Designing a minibinder for a DUF1828 domain-containing protein

The surface this binder covers combines the exposed edge of a beta sheet with the largely hydrophobic face of a neighboring helix. It belongs to a DUF1828 domain-containing protein from Anaerobutyricum hallii. All structures and binding outcomes here come from computation, not from measurement.

The target sequence, possibly one domain of the full protein: MRLEGETVLFTDDGYTLNPLYMTGLQLAPAQKKALDSILRQYGVTLNGNALETKSSIETFAQRKHLFLQAIMRVDAFLSDVCLMT

The starting binder, 92 residues long: SNLPPNIIVVRITIKAKGMSPAQINRLLDLLIADPDVSEESKAAARAVKAGKRPPPARKLDDRPPYLAAMVRFSKDGKDITLDIYFAVRPLN

Co-folded model of the target and the binder:
């Protein structure tokens, strides 16, 4: 459970998921579950189309690293989804 | 489909809301020490630490493909927003 006191917000401003929104592609229920599993693994949440995570100053480097990894995993996931057309 | 450009630009927005000057300096030190942050961005962070105006950020669309981060600084009243741009190779 995250508590008040985290002051650093990381966001991709929706850039990673933008191809889905631009094409109108809807993820199937199983694909949504897979995406949610990836995000939970990295402690990342969705705010609209934006991927987000929070850190304290003390956890900044760790959260930055994990956030970058999550983005790359989501990008790879989206590539697989597009190939299954 | 053809491969897109091999570079994904990831923007990470950091909002330094409610931070003391000491906390802001700590965050800037973390950026300066980060191996993923570009030397241009580290120079800007050092300028901010020294009370100087950081150099203007380059336009993102003029960036060469590389894996280093570019940091853009903005200030709105008491709050500081940092936009960190990473150029990373996508996973295939």
């Amino acid at each position: 459970m995250r508590l008040e006191g985290e002051t650093v917000l990381f966001t991709d401003d929706g850039y990673t998921l933008n191809p889905l929104y631009m094409t109108g592609l809807q993820l199937a229920p199983a694909q949504k579950k897979a995406l949610d599993s990836i995000l939970r693994q990295y402690g990342v949440t969705l705010n609209g189309n934006a991927l987000e995570t929070k850190s304290s100053i003390e956890t900044f480097a760790q959260r930055k690293h994990l956030f970058l990894q999550a983005i790359m995993r989501v990008d790879a996931f989206l590539s697989d989804v597009c190939l299954m057309t | 489909s053809n491969l897109p450009p091999n570079i994904i630009v990831v923007r990470i927005t950091i909002k330094a809301k409610g931070m003391s000057p000491a906390q802001i300096n700590r965050l800037l030190d973390l950026l300066i020490a980060d191996p993923d942050v570009s030397e241009e961005s580290k120079a800007a962070a050092r300028a901010v630490k020294a009370g100087k105006r950081p150099p203007p950020a380059r336009k993102l669309d003029d960036r060469p493909p590389y894996l280093a981060a570019m940091v853009r600084f903005s200030k709105d009243g008491k709050d500081i927003t940092l936009d960190i741009y990473f150029a990373v190779r996508p996973l295939n």

The binder's first strand pairs with the target's sheet edge at T11. Its first helix lies against target I57 and F60, its third strand crosses target L68 and M72, and two loop aspartates, D34 and D36, form salt bridges with target K64. Every mutation is in the binder, and each mutant is compared with the parent, the best design so far.

R89→P gives higher predicted affinity and becomes the parent. Arginine and proline alike only graze target M72 from the third strand, so the contacts do not explain the gain. Proline may help by stiffening the backbone.

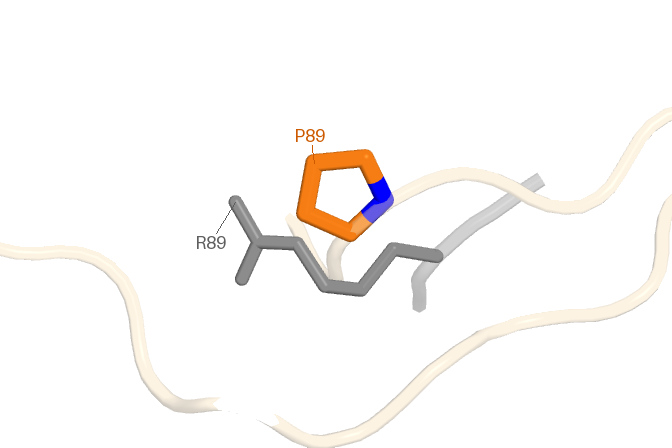
R89→P, with the old side chain gray and the new one orange; target residues, blue in the close-ups, are too distant to be drawn here. These views use one predicted model apiece and draw its polar contacts as dashes; only those that persist from model to model count as bonds in the text.

With L27→A, predicted affinity is lower. The leucine reaches from the first helix to target F60, and the mutant cannot be placed reliably on the target. A lone methyl group probably leaves too much space beside the aromatic ring.

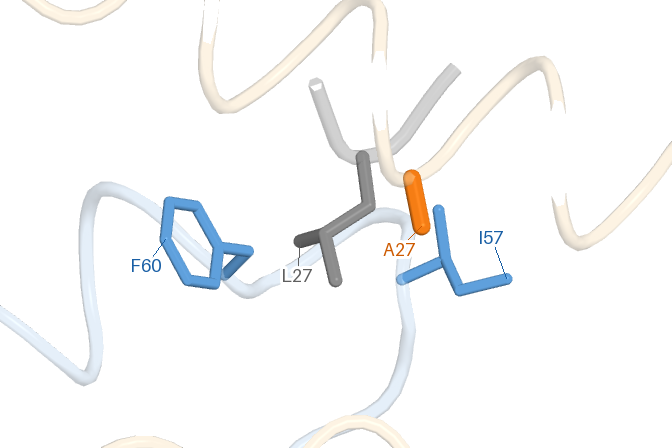
L27→A near target I57 and F60.

Combining I8→P, R11→K and Y85→F lowers predicted affinity. On the first strand, position 8 loses its contact with target D75, and lysine merely brushes target T11 and D12 where arginine formed a salt bridge with target D13. Position 85 makes no lasting contact either way. The binder shifts, and no one mutation can be blamed.

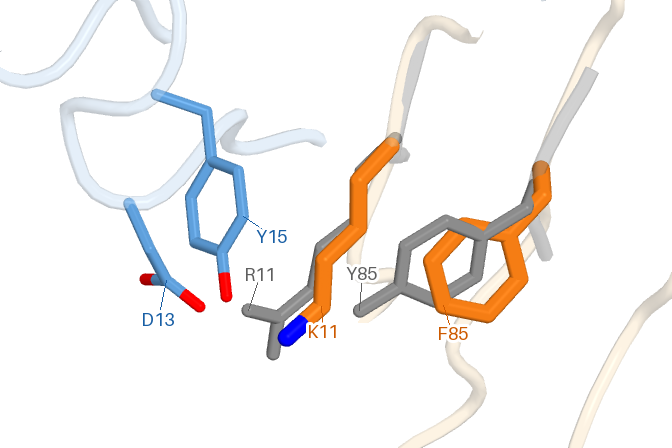
R11→K and Y85→F, with target D13 and Y15.

Predicted affinity is also lower for I12→L with L31→M. In the parent, I12 sits among target F10, F67 and L68, while L31 touches target F60. Both replacements stay hydrophobic, yet the mutant has no dependable binding position, which suggests that shape matters at one site or both.

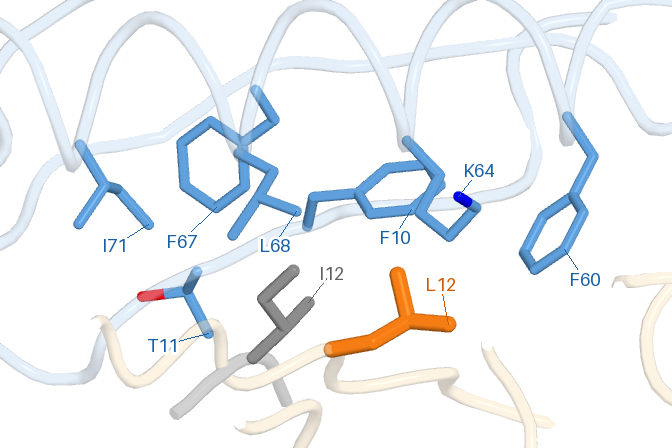
I12→L laid onto the parent's pose, among target F10, F67, L68 and I71.

L31→E makes predicted affinity much lower. Where leucine rested on target F60, glutamate brings a charge that is costly to shield from water. That cost may be why no convincing complex emerges.

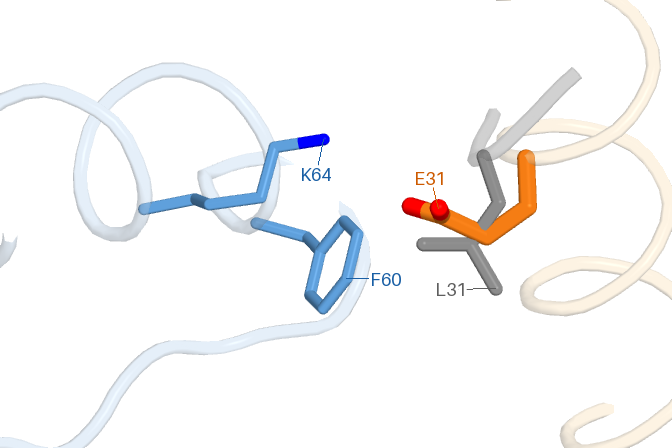
L31→E near target F60 and K64.

The pair L31→A and D36→I has lower predicted affinity. One mutation shortens the side chain facing target F60, and the other removes a charged partner of target K64. The binder's placement becomes uncertain, and either change could be responsible.

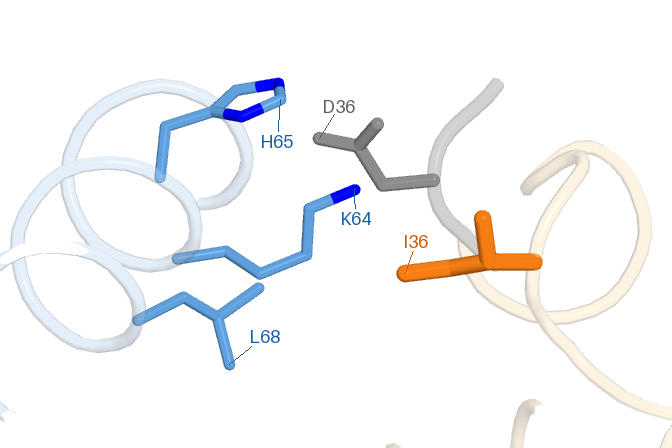
D36→I near target K64, H65 and L68.

For R26→N, L30→M and L91→K together, predicted affinity is lower. In the first helix, position 26 loses a salt bridge with target E58 and most of its contact with target I57, while position 30 keeps target F60 but lets go of I57. Near the binder's end, lysine abandons the leucine's contact with target M72. The binder moves, drawing its I12 away from target F67 and L68.

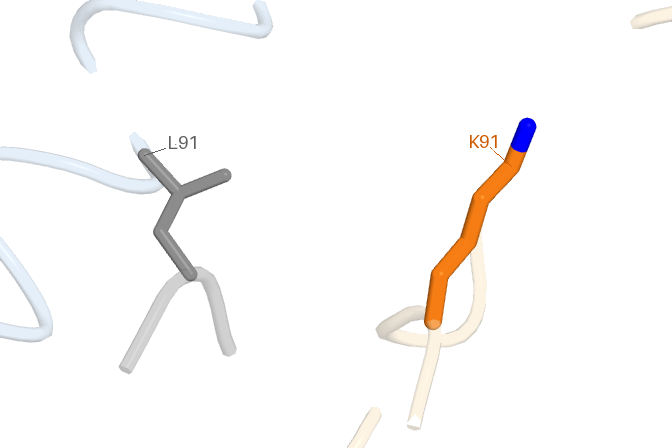
L91→K, with the old binder laid onto the new pose and no target residue near enough to draw.

I14→V yields higher predicted affinity and is carried forward. Valine, one carbon smaller, touches target F10 and F60 from the first strand just as isoleucine did. Elsewhere, binder L82, I84 and L91 gain contacts with target F60, K64 and A76, respectively. The smaller residue may let the two proteins settle more closely together.

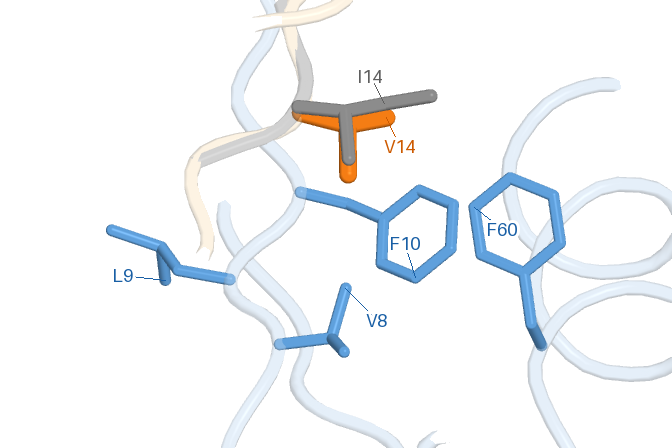
I14→V beside target V8, F10 and F60.

Predicted affinity is much lower when V14→A, F86→V and L91→N are combined. Position 14 no longer reaches target F60, position 86 in the third strand loses target K64, and position 91 loses target M72. Each mutation removes hydrophobic surface, so the losses plausibly add up.

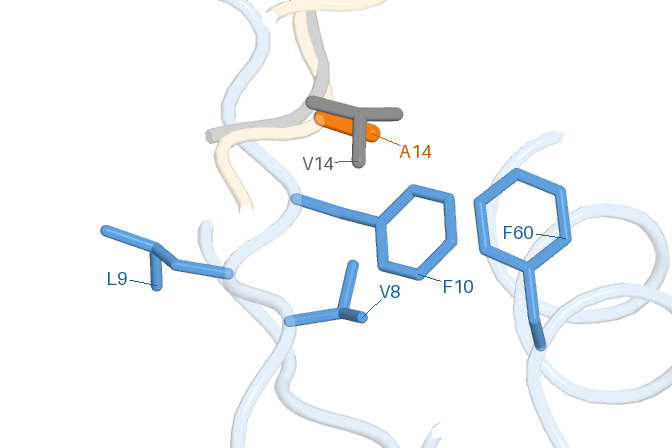
V14→A beside target V8, F10 and F60.

A mutant carrying V37→F and F86→K comes out lower in predicted affinity. The loop valine had no steady contact, whereas phenylalanine reaches target F60 and K64. At position 86, lysine leaves target K64 and L68 for M72, and binder L31 and V88 lose contacts too. Replacing an aromatic ring with a positive charge near target K64 may outweigh the added packing.

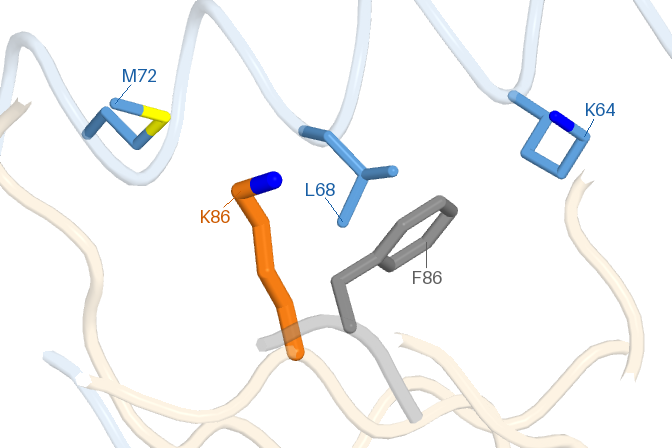
F86→K with target K64, L68 and M72.

V14→W with P89→I leads to much lower predicted affinity. The valine fitted against target F10 and F60, the proline scarcely met target M72, and the mutant has no credible docked position. Crowding by tryptophan is the likelier cause, though it is not tested alone.

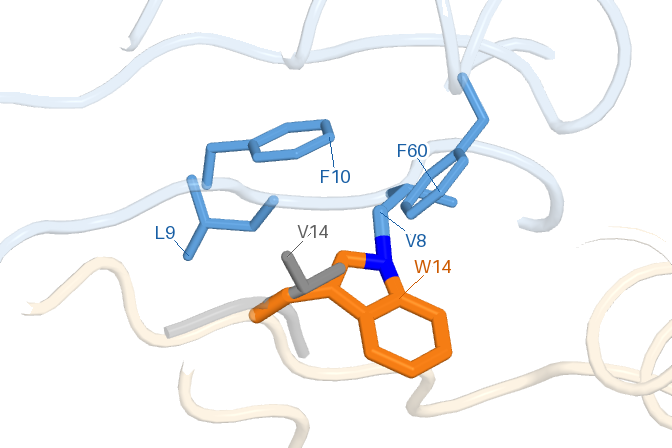
V14→W beside target V8, F10 and F60.

Together, Q23→N, V37→F and P89→L give higher predicted affinity and form the new parent. Asparagine in the first helix keeps glutamine's contact with target I57 and adds a hydrogen bond to the backbone of target G5. F37 again reaches target F60 and K64, this time with binder F86 intact, while L89 hardly touches target M72. Binder M19 and R26 also engage the target loop around E6, although L31 leaves target F60. The credit cannot be divided among the mutations.

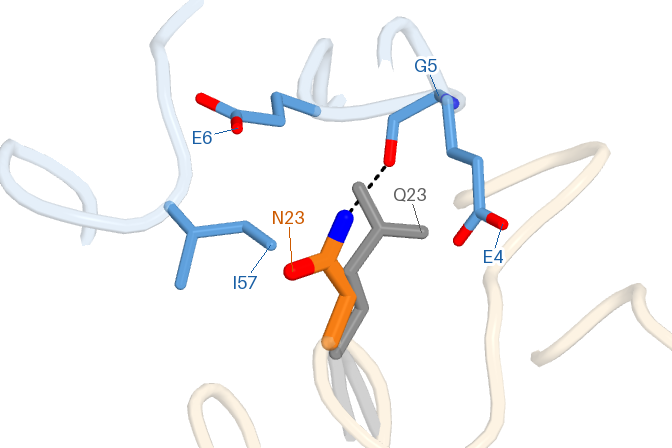
Q23→N with target G5, E6 and I57.

L30→V leaves predicted affinity essentially unchanged, and the parent stays. Leucine touched target I57, whereas valine touches target F60, as binder L31 now does again. One hydrophobic arrangement seems to substitute for another.

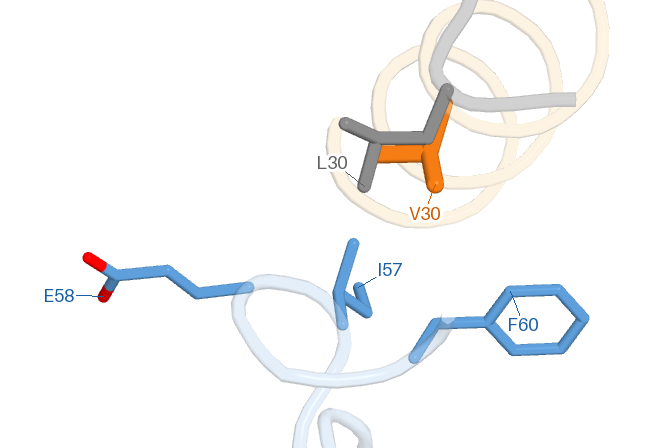
L30→V near target I57 and F60.

With L89→F and L91→K, predicted affinity is much lower. Position 89 remains at the fringe of target M72, but lysine forfeits the leucine's packing on target M72 and R73, whose positive charge may repel it. Binder R26 also loses its salt bridge with target E6. Every mutant that makes position 91 polar has fared worse, though always with other mutations present.

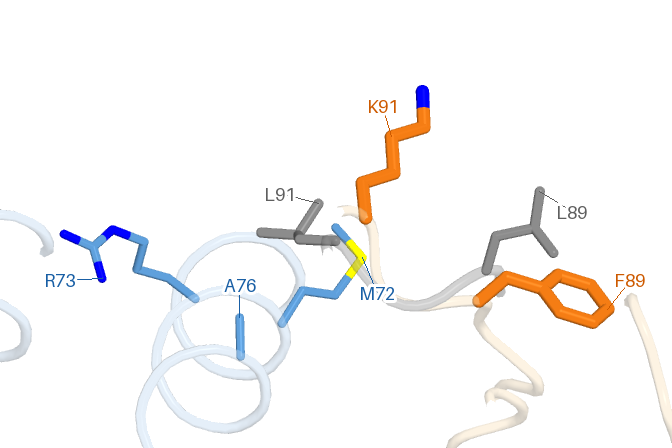
L89→F and L91→K near target M72, R73 and A76.

L27→V plus P90→R brings higher predicted affinity, and both pass into the parent. Valine trades target F60 for I57, and binder L30 takes up the F60 contact. Unlike alanine, valine may retain enough bulk for this patch. In the terminal loop, arginine forms a salt bridge with target D75, which proline only skimmed. That charge pairing is an appealing explanation, but neither mutation is isolated.

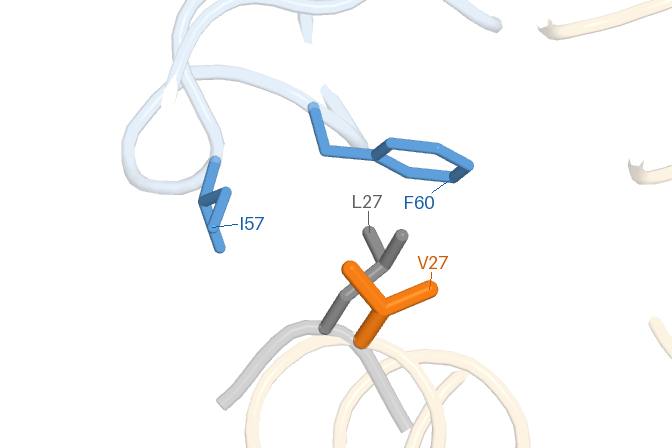
L27→V near target I57 and F60.

The combination of V14→I, A16→W and V88→L has much lower predicted affinity. Tryptophan adds target I57 to alanine's contact with target V8, and L88 adds target I71 to L68 and M72. However, position 14 loses target V8, and binder V10 and I12 lose target L68 and F10, respectively. The extra bulk may prop the first strand away from the target.

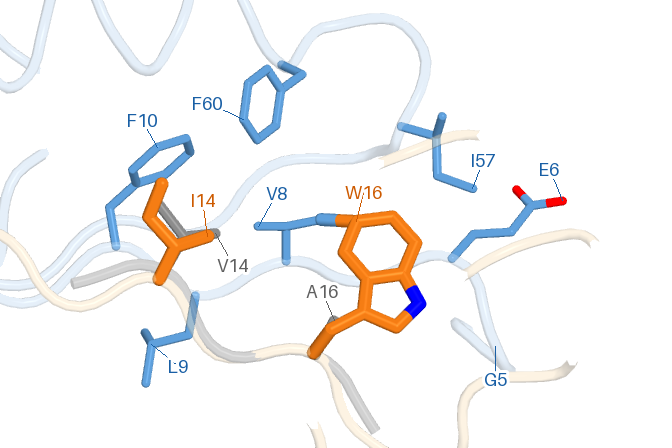
V14→I and A16→W with target V8, F10, I57 and F60.

On its own, V14→I lowers predicted affinity, though less severely. Position 14 again keeps target F10 and F60 but loses V8, and binder V10 and I12 lose the same contacts as before. Valine has now beaten isoleucine in two different parents, consistent with a site that has little room to spare.

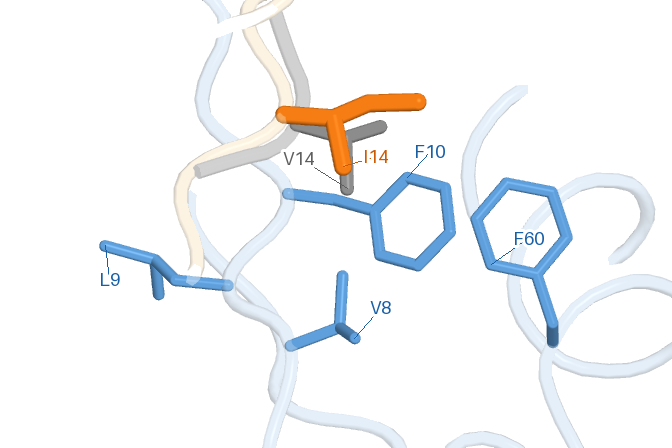
V14→I beside target V8, F10 and F60.

Predicted affinity is much lower for K15→V. Both residues make a backbone hydrogen bond with target L9, extending the sheet, and the only contact lost is between binder A16 and target V8. The contacts do not account for so large a drop.

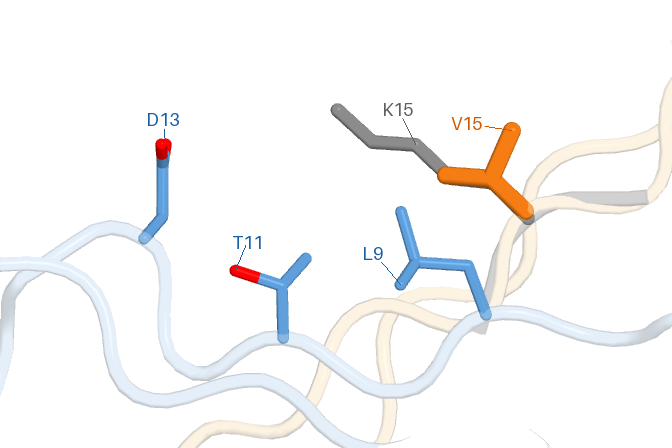
K15→V with target L9, T11 and D13.

I12→D results in much lower predicted affinity. Isoleucine nestles among target F10, F67, L68 and I71, while aspartate makes only glancing contact with target T11. The binder shifts, and its V10, V14 and A16 lose packing as well. A short, charged side chain is probably a poor match for this hydrophobic pocket.

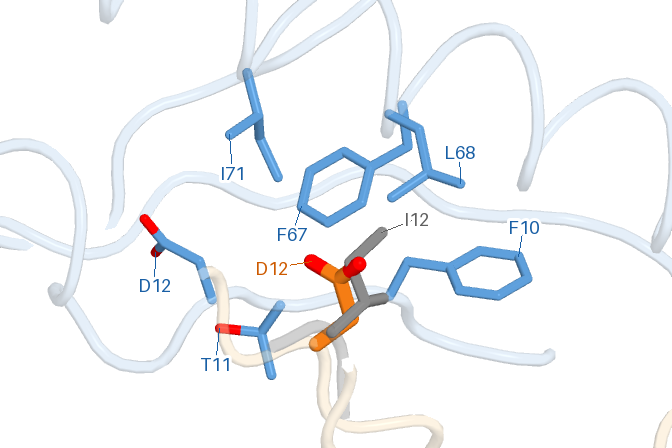
I12→D with target F10, T11, F67, L68 and I71.

The best design overall carries I14→V, Q23→N, L27→V, V37→F, R89→L (by way of proline) and P90→R. Its predicted affinity is much higher than that of the starting binder, and its interface is modelled with confidence.

Its sequence is: SNLPPNIIVVRITVKAKGMSPANINRVLDLLIADPDFSEESKAAARAVKAGKRPPPARKLDDRPPYLAAMVRFSKDGKDITLDIYFAVLRLN

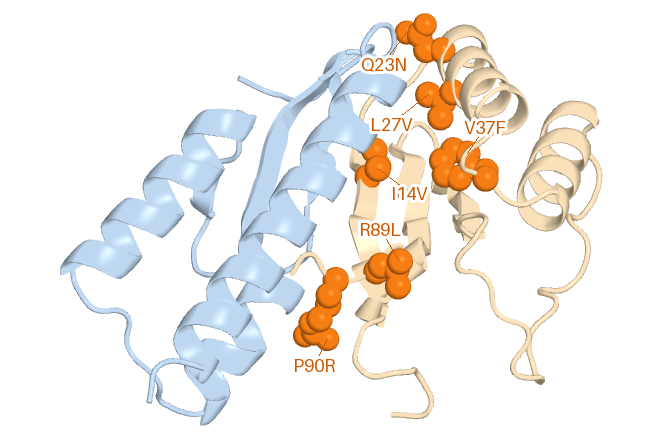
The final complex, with the target pale blue, the binder pale orange and side chains that differ from the start as orange spheres.

The predictions favor a binder that extends the target's sheet, through backbone hydrogen bonds from binder positions 13, 15 and 17, while fitting branched hydrophobic side chains against the target. Binder position 12 does best as isoleucine, position 14 as valine, and position 15 as lysine rather than valine. The patch around target I57 and F60 suits medium-sized hydrophobic residues at binder positions 27, 30 and 31, while binder F86, V88 and L91 cover the helix face from target K64 to R73.

Around this core, the favored design places polar groups where they have partners: binder N23 at the backbone of target G5, binder D34 and D36 at target K64, and binder R90 at target D75. None of these is tested alone. The predictions argue against negative charge at binder positions 12 and 31, alanine at 27 and anything larger than valine at 14, and, less directly, against giving up hydrophobic side chains at 86 and 91.